Q: What chemical problem does this site on regulatory protein MunI, from Candidatus Roizmanbacteria, pose?

A: Its lysine-rich N-terminus and nearby loops and helices mix charged groups with greasy ones, so a binder must cover the latter without stranding the former. The structures here are modeled, which makes every effect on binding a prediction, not a measurement.

Q: The target is: MKYKHTYGRLGKEISRIRKAKDISQDNLAVNCNIDRSYLSEIEEGKANPSLKILCNIADGLNIQISQLFINI

The starting antibody Fv is: VH: QVQLQQSGAELVRPGTSVKISCKASGYTFIKGYIGWVKQRPGHGLEWIGDILIKDSDTNYNEKFKGKATLTADTSSSTAYMQLSSLTSEDSAVYFCATEVDDDEYWGQGTTLTVSS VL: DIQMTQSSSSFSVSLGDRTTITCKASEDIGNELAWFQQKPGNAPRLLISGASTLQTGVPSRFSGSGSGKDYTLSITSLQTEDVATYYCQQYHGLPITFGGGTKLEIK

The predicted pose of the binder on its target:
């Protein structure tokens, strides 16, 4: 089967960092100006977010975007 | 040359568990992943999940959470899939697969028959 | 989940004919679509990725096209070795999902 090995791992890394910083999905979604449901899909690997959305998520987590890929 | 060699066919009773192996050779196992696919007649192909070997990080299809458990042993370059609480719905051919340098490699398949 | 639909379960075709197999996604998958060939007793074989990129060693009579939700696999000169079941697969998002398959048979 064809597989993108990063998209499921990226969502898990977003969730890991968000929880480590004690940020709720509601609060992160508000800070990123996206729906909570869309953030939930991103964290579950069900969505394929653009680079712009990933940059907004990194900003909302107060990290460099490269930190989303360290453990991938 | 890259090869995935799966364990042989299994005939088991309902309510038991089975562990299917997928032995990798010809590439650096720890840097890769192993994905698992179920095939039943009339149900096509279903993705079960995958495991990234380095960290044992897994993704599961929600349909298989609680049914399938994916593990790997780096010392033997072998990935495993355990299927629990077996029913007749688990009777299928199971494949492992990986990608090395943009090429796909598949195991030969393992036939599981769950019969009372 | 992203549903993949292959509307035809089987075709009967003559050797040397051109045939097409269609696949429809329930949402836009951005050309992250693969086609597989499977013969009885064998694992699936990747033919095409990215909707149109032919895999190494796959005959040029195979081609893929489409975008958005609608995708097509074409075989321009059917050979005996092309008798198989063909599956589409999306890799746009998790869970990975496959079409139900299309079996090609000889008339």
């Amino acid at each position: 089967m064809k597989y993108k090995h990063t998209y499921g791992r990226l969502g898990k890394e977003i969730s890991r960092i968000r929880k480590a910083k004690d940020i709720s999905q509601d609060n992160l979604a508000v800070n990123c100006n996206i729906d909570r449901s869309y953030l939930s899909e991103i964290e579950e690997g069900k969505a394929n977010p653009s680079l712009k959305i990933l940059c907004n998520i990194a900003d909302g987590l107060n990290i460099q975007i490269s930190q989303l890929f360290i453990n991938i | 040359q890259v090869q995935l060699q799966q364990s042989g066919a299994e005939l088991v009773r309902p309510g038991t568990s089975v562990k299917i192996s997928c032995k990798a050779s010809g590439y650096t196992f720890i840097k890769g992943y192993i994905g698992w696919v179920k095939q039943r007649p009339g149900h096509g192909l279903e993705w079960i999940g995958d495991i990234l070997i380095k960290d044992s990080d897994t993704n599961y299809n929600e349909k298989f959470k609680g049914k399938a458990t994916l593990t790997a042993d780096t010392s033997s370059s072998t990935a495993y899939m355990q299927l629990s609480s077996l029913t007749s719905e688990d009777s299928a051919v199971y494949f492992c697969a990986t990608e090395v340098d943009d090429d796909e490699y598949w195991g030969q398949g393992t036939t599981l028959t769950v019969s009372s | 989940d992203i549903q993949m639909t292959q509307s035809s379960s089987s075709f009967s075709v003559s050797l040397g004919d051109r045939t097409t197999i269609t696949c429809k996604a329930s949402e836009d998958i951005g050309n992250e679509l693969a086609w597989f060939q499977q013969k009885p007793g064998n694992a699936p074989r990747l033919l095409i990725s990215g909707a149109s990129t032919l895999q190494t060693g796959v005959p040029s009579r195979f081609s893929g096209s489409g975008s958005g939700k609608d995708y097509t696999l074409s075989i321009t000169s059917l050979q005996t070795e092309d008798v198989a079941t063909y599956y589409c697969q999306q890799y746009h998002g998790l869970p990975i999902t496959f079409g139900g398959g299309t079996k090609l048979e000889i008339k």

Numbering is sequential along each chain. Binder residues are labelled heavy or light; all others are the target's.

First come heavy aspartate 57 to asparagine and light alanine 34 to proline. Heavy Asp57 pairs with Arg9 and Lys12; light Ala34 grazes Lys2.

A: The variant scores below the starting baseline and has no reliable pose. Lost charge or a proline-strained backbone could be responsible.

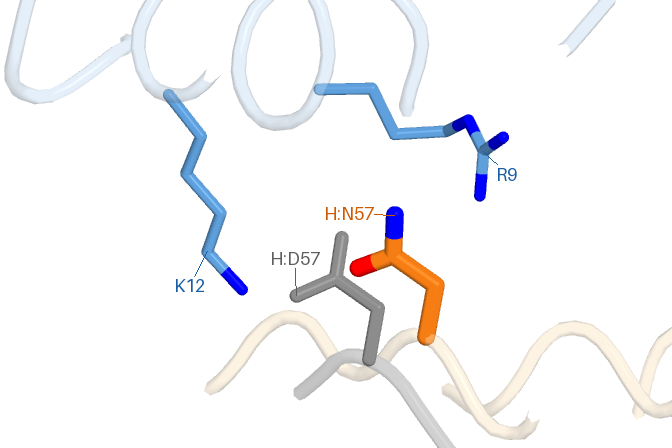
Heavy aspartate 57 to asparagine near Arg9 and Lys12, with the old side chain gray, the new orange and target residues blue. Dashes in these pictures mark polar contacts in a single prediction; the text goes by what most predictions agree on, which may be fewer bonds.

Q: What about heavy tyrosine 33 to leucine, where the ring lies against Tyr3, with heavy aspartate 57 to serine?

A: It is predicted to bind worse. Its placement is uncertain, but giving up both aromatic packing and salt bridges is a plausible cause.

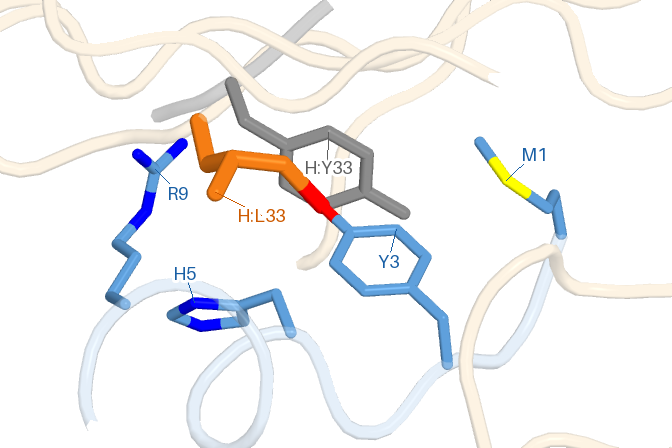
Heavy tyrosine 33 to leucine, with Met1, Tyr3, His5 and Arg9.

Q: Light Glu32 bonds with Lys4 and Asn48, and light Tyr91 rests on Lys2 and Lys4. What of light glutamate 32 to aspartate plus light tyrosine 91 to aspartate?

A: Binding is less likely, by the model, and no clear pose emerges. Acids suit lysine tips, but probably cannot replace a ring along their hydrocarbon stems.

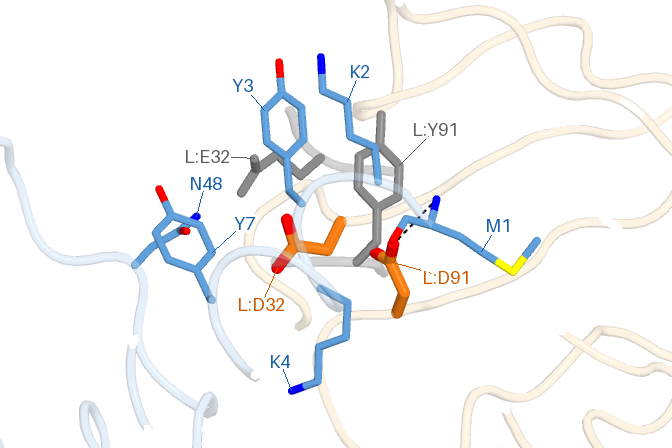
Light glutamate 32 and tyrosine 91 to aspartate, with Lys2, Tyr3, Lys4 and Asn48.

Q: Next are heavy lysine 54 to tyrosine and heavy glutamate 99 to aspartate. The lysine has no stable partner; the glutamate pairs with Lys2.

A: This scores far above the baseline and replaces it. The pose shifts: heavy Tyr54 packs against Ile34, Tyr38 and Ile53 and hydrogen-bonds to Asp35's side chain and backbone, while heavy Lys31 gains Tyr38 and Glu41. Heavy Asp99 has no lasting contact, and heavy Asp57 leaves Arg9 and Lys12. A hydroxyl-tipped ring seems suited to this greasy patch with a polar rim, though neither change is isolated.

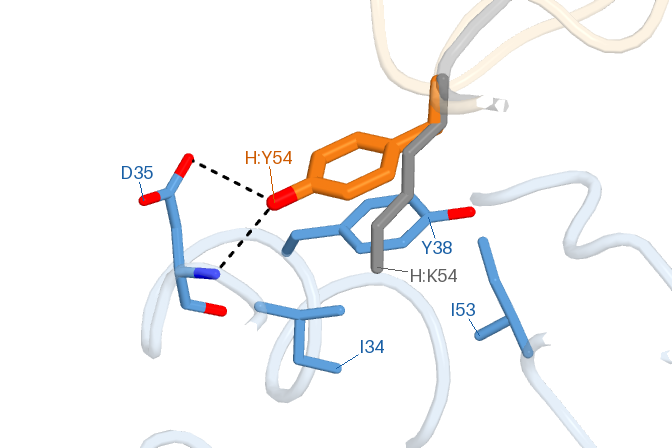
Heavy lysine 54 to tyrosine, overlaid beside Ile34, Asp35, Tyr38 and Ile53.

Q: And heavy glycine 32 to tryptophan with light tyrosine 91 to valine? The glycine skims Asn48; the tyrosine now spans Lys2, Tyr3 and Lys4.

A: The pair is predicted to weaken binding greatly, leaving the pose unresolved. Tryptophan may crowd its loop while valine covers too little.

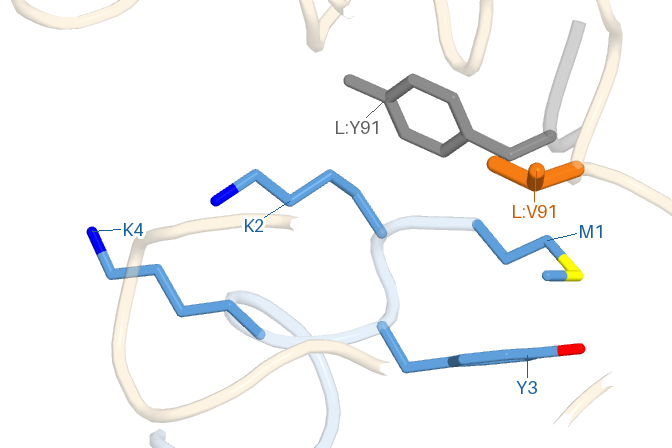
Light tyrosine 91 to valine, with Met1 through Lys4.

Q: Consider heavy threonine 28 to asparagine and heavy lysine 31 to serine. The threonine holds nothing steadily; the lysine pairs with Glu41 and touches Tyr38, Lys46, Ala47 and Asn48.

A: The variant is predicted to bind better and becomes the baseline. Both new residues hydrogen-bond to Glu41, and heavy Ser31 keeps Tyr38, Ala47 and the backbone bond to Asn48. Compact neutral donors may serve this carboxylate better than a flexible lysine.

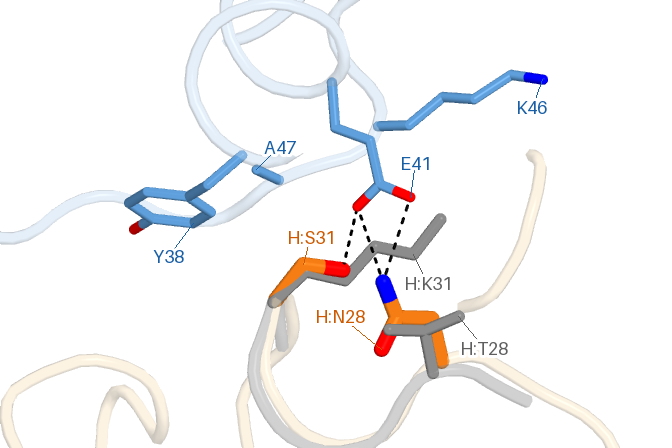
Heavy threonine 28 to asparagine and lysine 31 to serine, with Tyr38, Glu41, Lys46 and Ala47.

Q: Heavy Glu104 bonds to Met1's backbone, and light Ser49 meets Lys2. What follows from heavy glutamate 104 to tryptophan and light serine 49 to glutamine?

A: It is inferior by the score. The new residues merely brush Met1 and Lys4 respectively, and a shifted pose parts heavy Tyr33, Trp47 and Asp50 from Tyr3. Added bulk may displace the N-terminus.

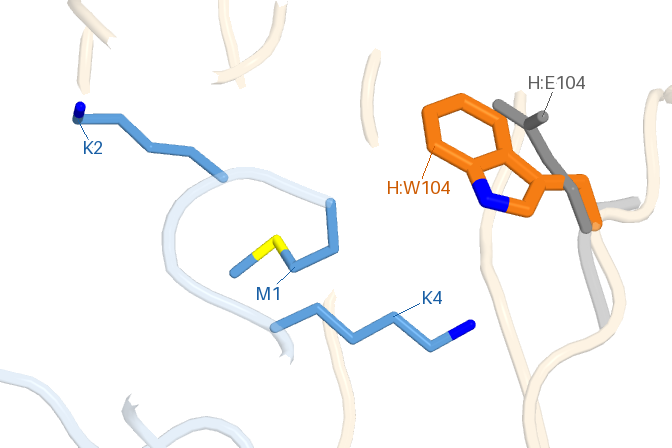
Heavy glutamate 104 to tryptophan, with Met1, Lys2 and Lys4.

Q: How about heavy glycine 32 to leucine, beside Asn48, with light glutamine 89 to tryptophan? The glutamine touches Met1 and bonds to Lys2's backbone.

A: That scores below the baseline. The leucine still only skims Asn48, the tryptophan finds no steady partner, and the pose moves, breaking hydrogen bonds to Tyr3. The amide may help align the target's backbone.

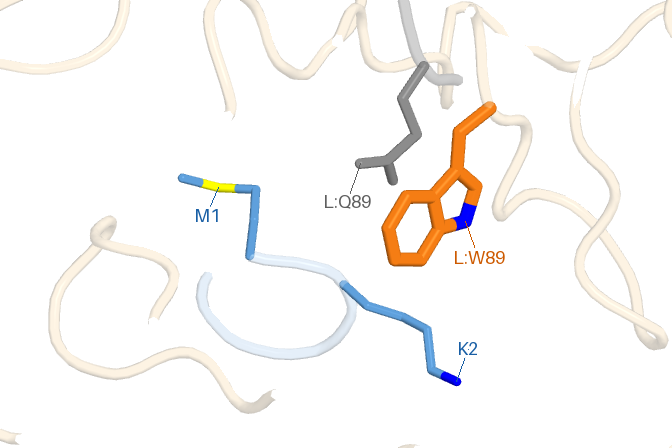
Light glutamine 89 to tryptophan, with Met1 and Lys2.

Q: Suppose heavy glycine 32 to leucine comes instead with heavy aspartate 55 to asparagine, where the acid bonds to Ser50 and touches Ile53?

A: It is far less likely to bind, by the model, with no dependable pose. Asparagine may accept Ser50's hydrogen bond less well, though the leucine could contribute.

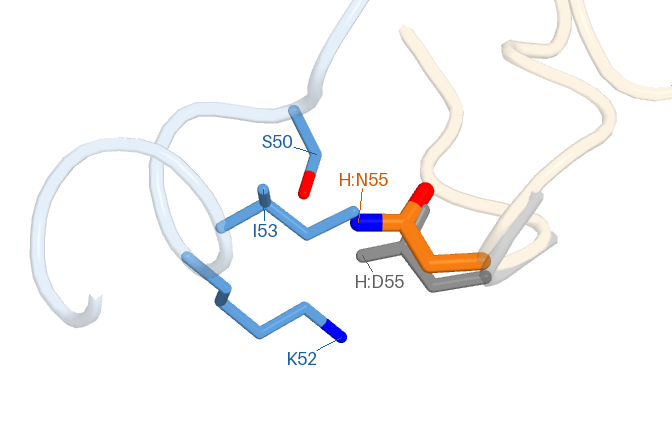
Heavy aspartate 55 to asparagine, with Ser50, Lys52 and Ile53.

Q: Then heavy asparagine 28 to histidine, at the Glu41 bond, with heavy aspartate 102 to threonine, where the acid grazes His5?

A: Predicted binding is worse. The histidine keeps the bond and adds packing, and the threonine brushes Lys2 and Lys4, yet several Tyr3 contacts vanish. The local contacts don't explain why.

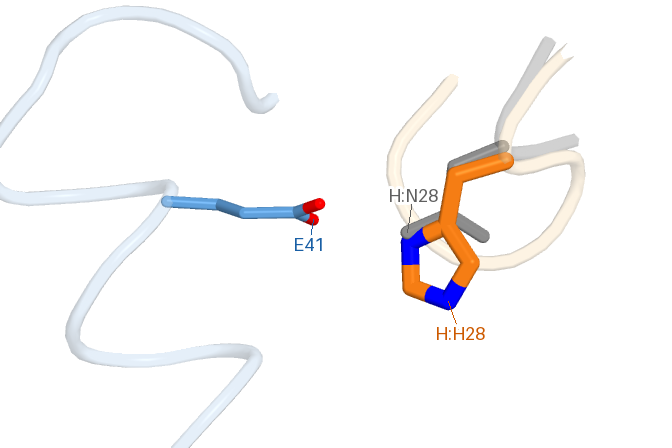
Heavy asparagine 28 to histidine, with Glu41.

Q: Heavy Asp50 hydrogen-bonds to Tyr3, and heavy Glu104 to Met1. What of heavy aspartate 50 to tyrosine with heavy glutamate 104 to lysine?

A: This scores far below the baseline and cannot be placed reliably. A ring may take Tyr3's space, and lysine may repel the positive N-terminus.

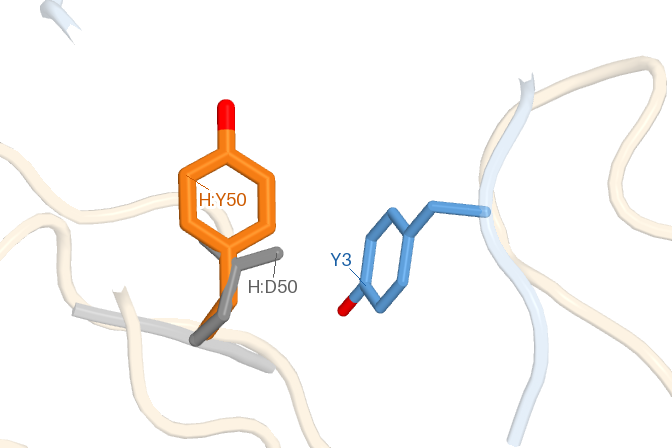
Heavy aspartate 50 to tyrosine, with Tyr3.

Q: And heavy tyrosine 54 to arginine with light tyrosine 91 to arginine? These rings cover the Ile34 patch and Lys2 through Lys4, respectively.

A: The changes are predicted to weaken binding sharply, and the pose is uncertain. Arginine probably packs less well at both, and brings positive charge toward the lysines.

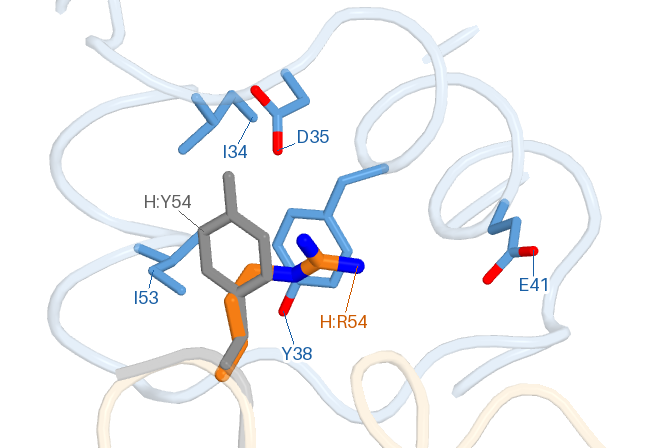
Heavy tyrosine 54 to arginine, with Ile34, Asp35, Tyr38 and Ile53.

Q: What if heavy glycine 35 to valine, where glycine just reaches Met1, accompanies light glutamine 89 to tryptophan, at the Lys2 backbone bond?

A: The result is inferior by the score. The valine has no stable contact; the tryptophan meets Met1 but loses Lys2, and Tyr3 contacts fall away. Crowding around Met1 is a possible cause.

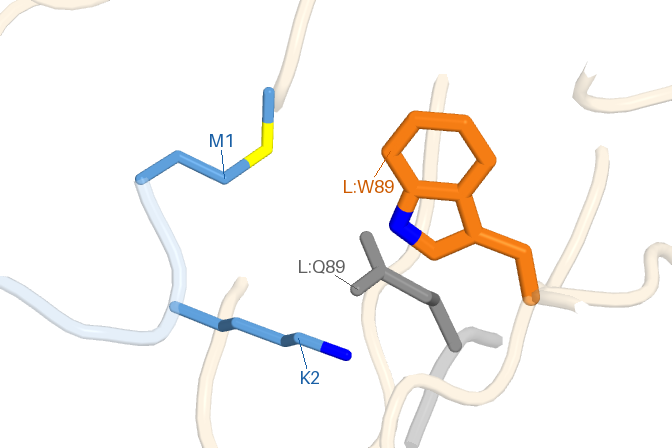
Light glutamine 89 to tryptophan, beside Met1 and Lys2.

Q: How does heavy glycine 32 to glutamine, by Asn48, fare with light tyrosine 91 to glutamate, along Lys2 through Lys4?

A: It is predicted to bind much worse. The glutamine bonds to Lys46's backbone, but the glutamate touches only Lys2, and heavy-chain contacts with Tyr3 are lost. The ring may be what braces this stretch.

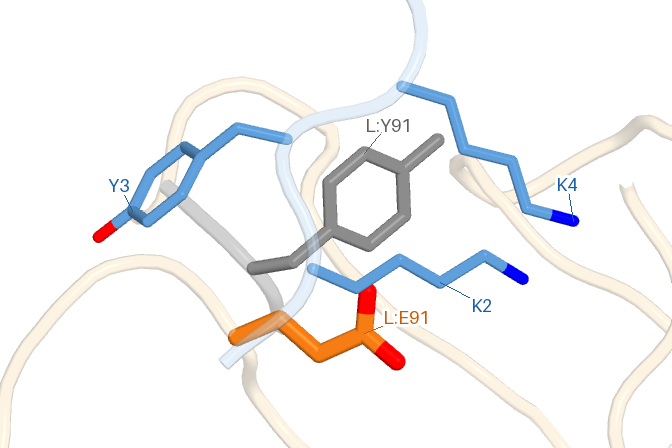
Light tyrosine 91 to glutamate, with Lys2, Tyr3 and Lys4.

Q: Now take heavy glutamate 104 to valine, at the Met1 bond, and light isoleucine 96 to leucine, against Tyr3.

A: It scores about level with the baseline, which stays. The valine packs against Met1 and Lys2, the leucine against Met1 and Tyr3, and heavy Asp102 bonds to His5. These gains may offset the lost hydrogen bond.

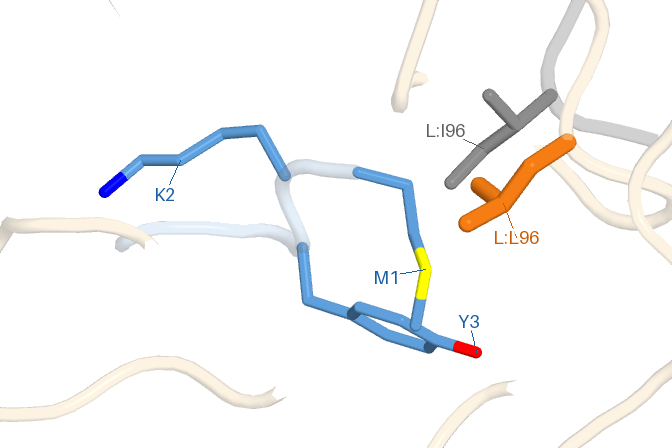
Light isoleucine 96 to leucine, with Met1, Lys2 and Tyr3.

Q: Heavy Leu52 rests on Ser50, and light Glu32 pairs with Lys4. What about heavy leucine 52 to valine and light glutamate 32 to aspartate?

A: Binding is less likely, by the model. The valine touches Pro49 and Ser50 and the salt bridge survives, so the contacts offer no clear reason.

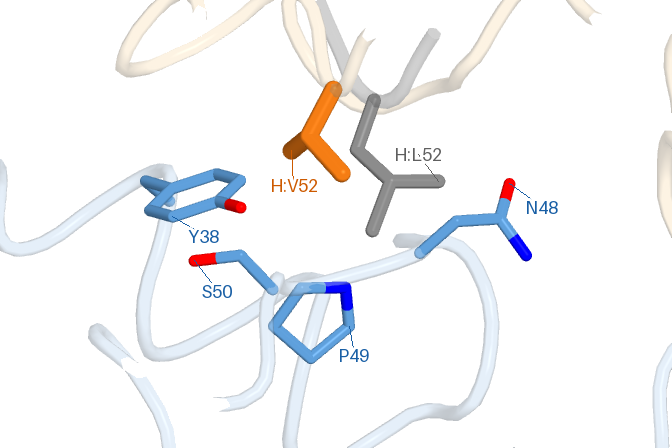
Heavy leucine 52 to valine, with Tyr38, Asn48, Pro49 and Ser50.

Q: And heavy serine 31 to aspartate with heavy aspartate 55 to asparagine, where the old residues bond to Glu41 and Ser50, respectively?

A: It is far inferior by the score, without a trustworthy pose. Aspartate likely repels Glu41, and the Ser50 bond may suffer too.

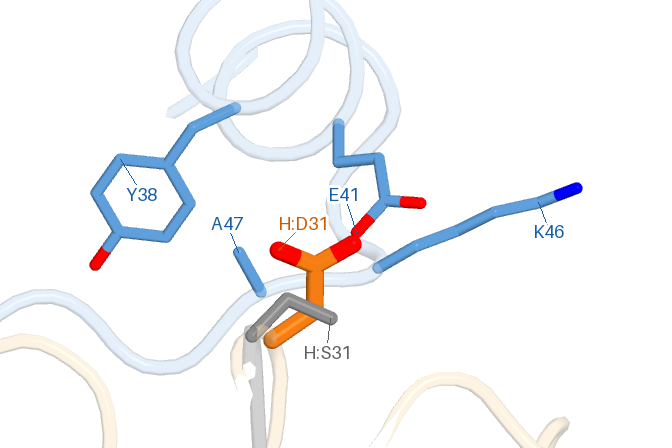
Heavy serine 31 to aspartate, with Tyr38, Glu41, Lys46 and Ala47.

Q: Which design comes out best?

A: The one carrying heavy Asn28, Ser31, Tyr54 and Asp99. It scores far above the start, with a moderately confident predicted interface.

Its sequences are: VH: QVQLQQSGAELVRPGTSVKISCKASGYNFISGYIGWVKQRPGHGLEWIGDILIYDSDTNYNEKFKGKATLTADTSSSTAYMQLSSLTSEDSAVYFCATDVDDDEYWGQGTTLTVSS VL: DIQMTQSSSSFSVSLGDRTTITCKASEDIGNELAWFQQKPGNAPRLLISGASTLQTGVPSRFSGSGSGKDYTLSITSLQTEDVATYYCQQYHGLPITFGGGTKLEIK

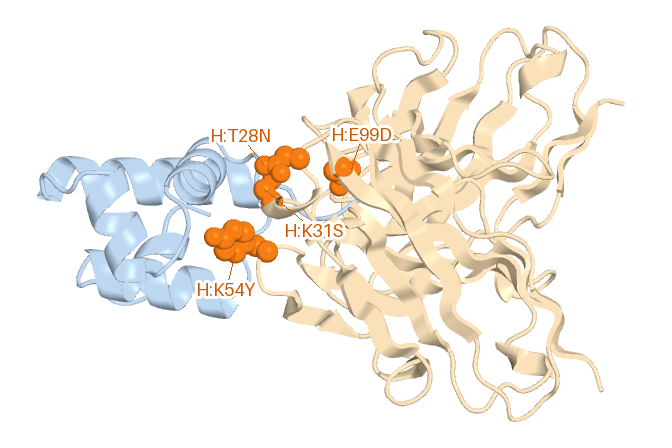
The final complex, target pale blue and binder pale orange, with side chains that differ from the start as orange spheres.

Q: What does this target want from a binder?

A: The predictions favor a tyrosine at heavy 54 against Ile34, Asp35, Tyr38 and Ile53, and compact neutral donors at heavy 28 and 31 for Glu41. They favor keeping heavy Asp55 for Ser50 and heavy Asp57, now paired with Lys52. Along the N-terminus, they favor light Tyr91's ring, light Gln89's amide, light Glu32's charge, and heavy Tyr33, Trp47 and Asp50 around Tyr3. Modest aliphatic side chains appear tolerated at heavy 104 and light 96.

They disfavor bulk around Met1 or at heavy Gly32, an acid facing Glu41, and positive charge near the N-terminal lysines. Since the changes all come in pairs, each single-position preference remains an inference.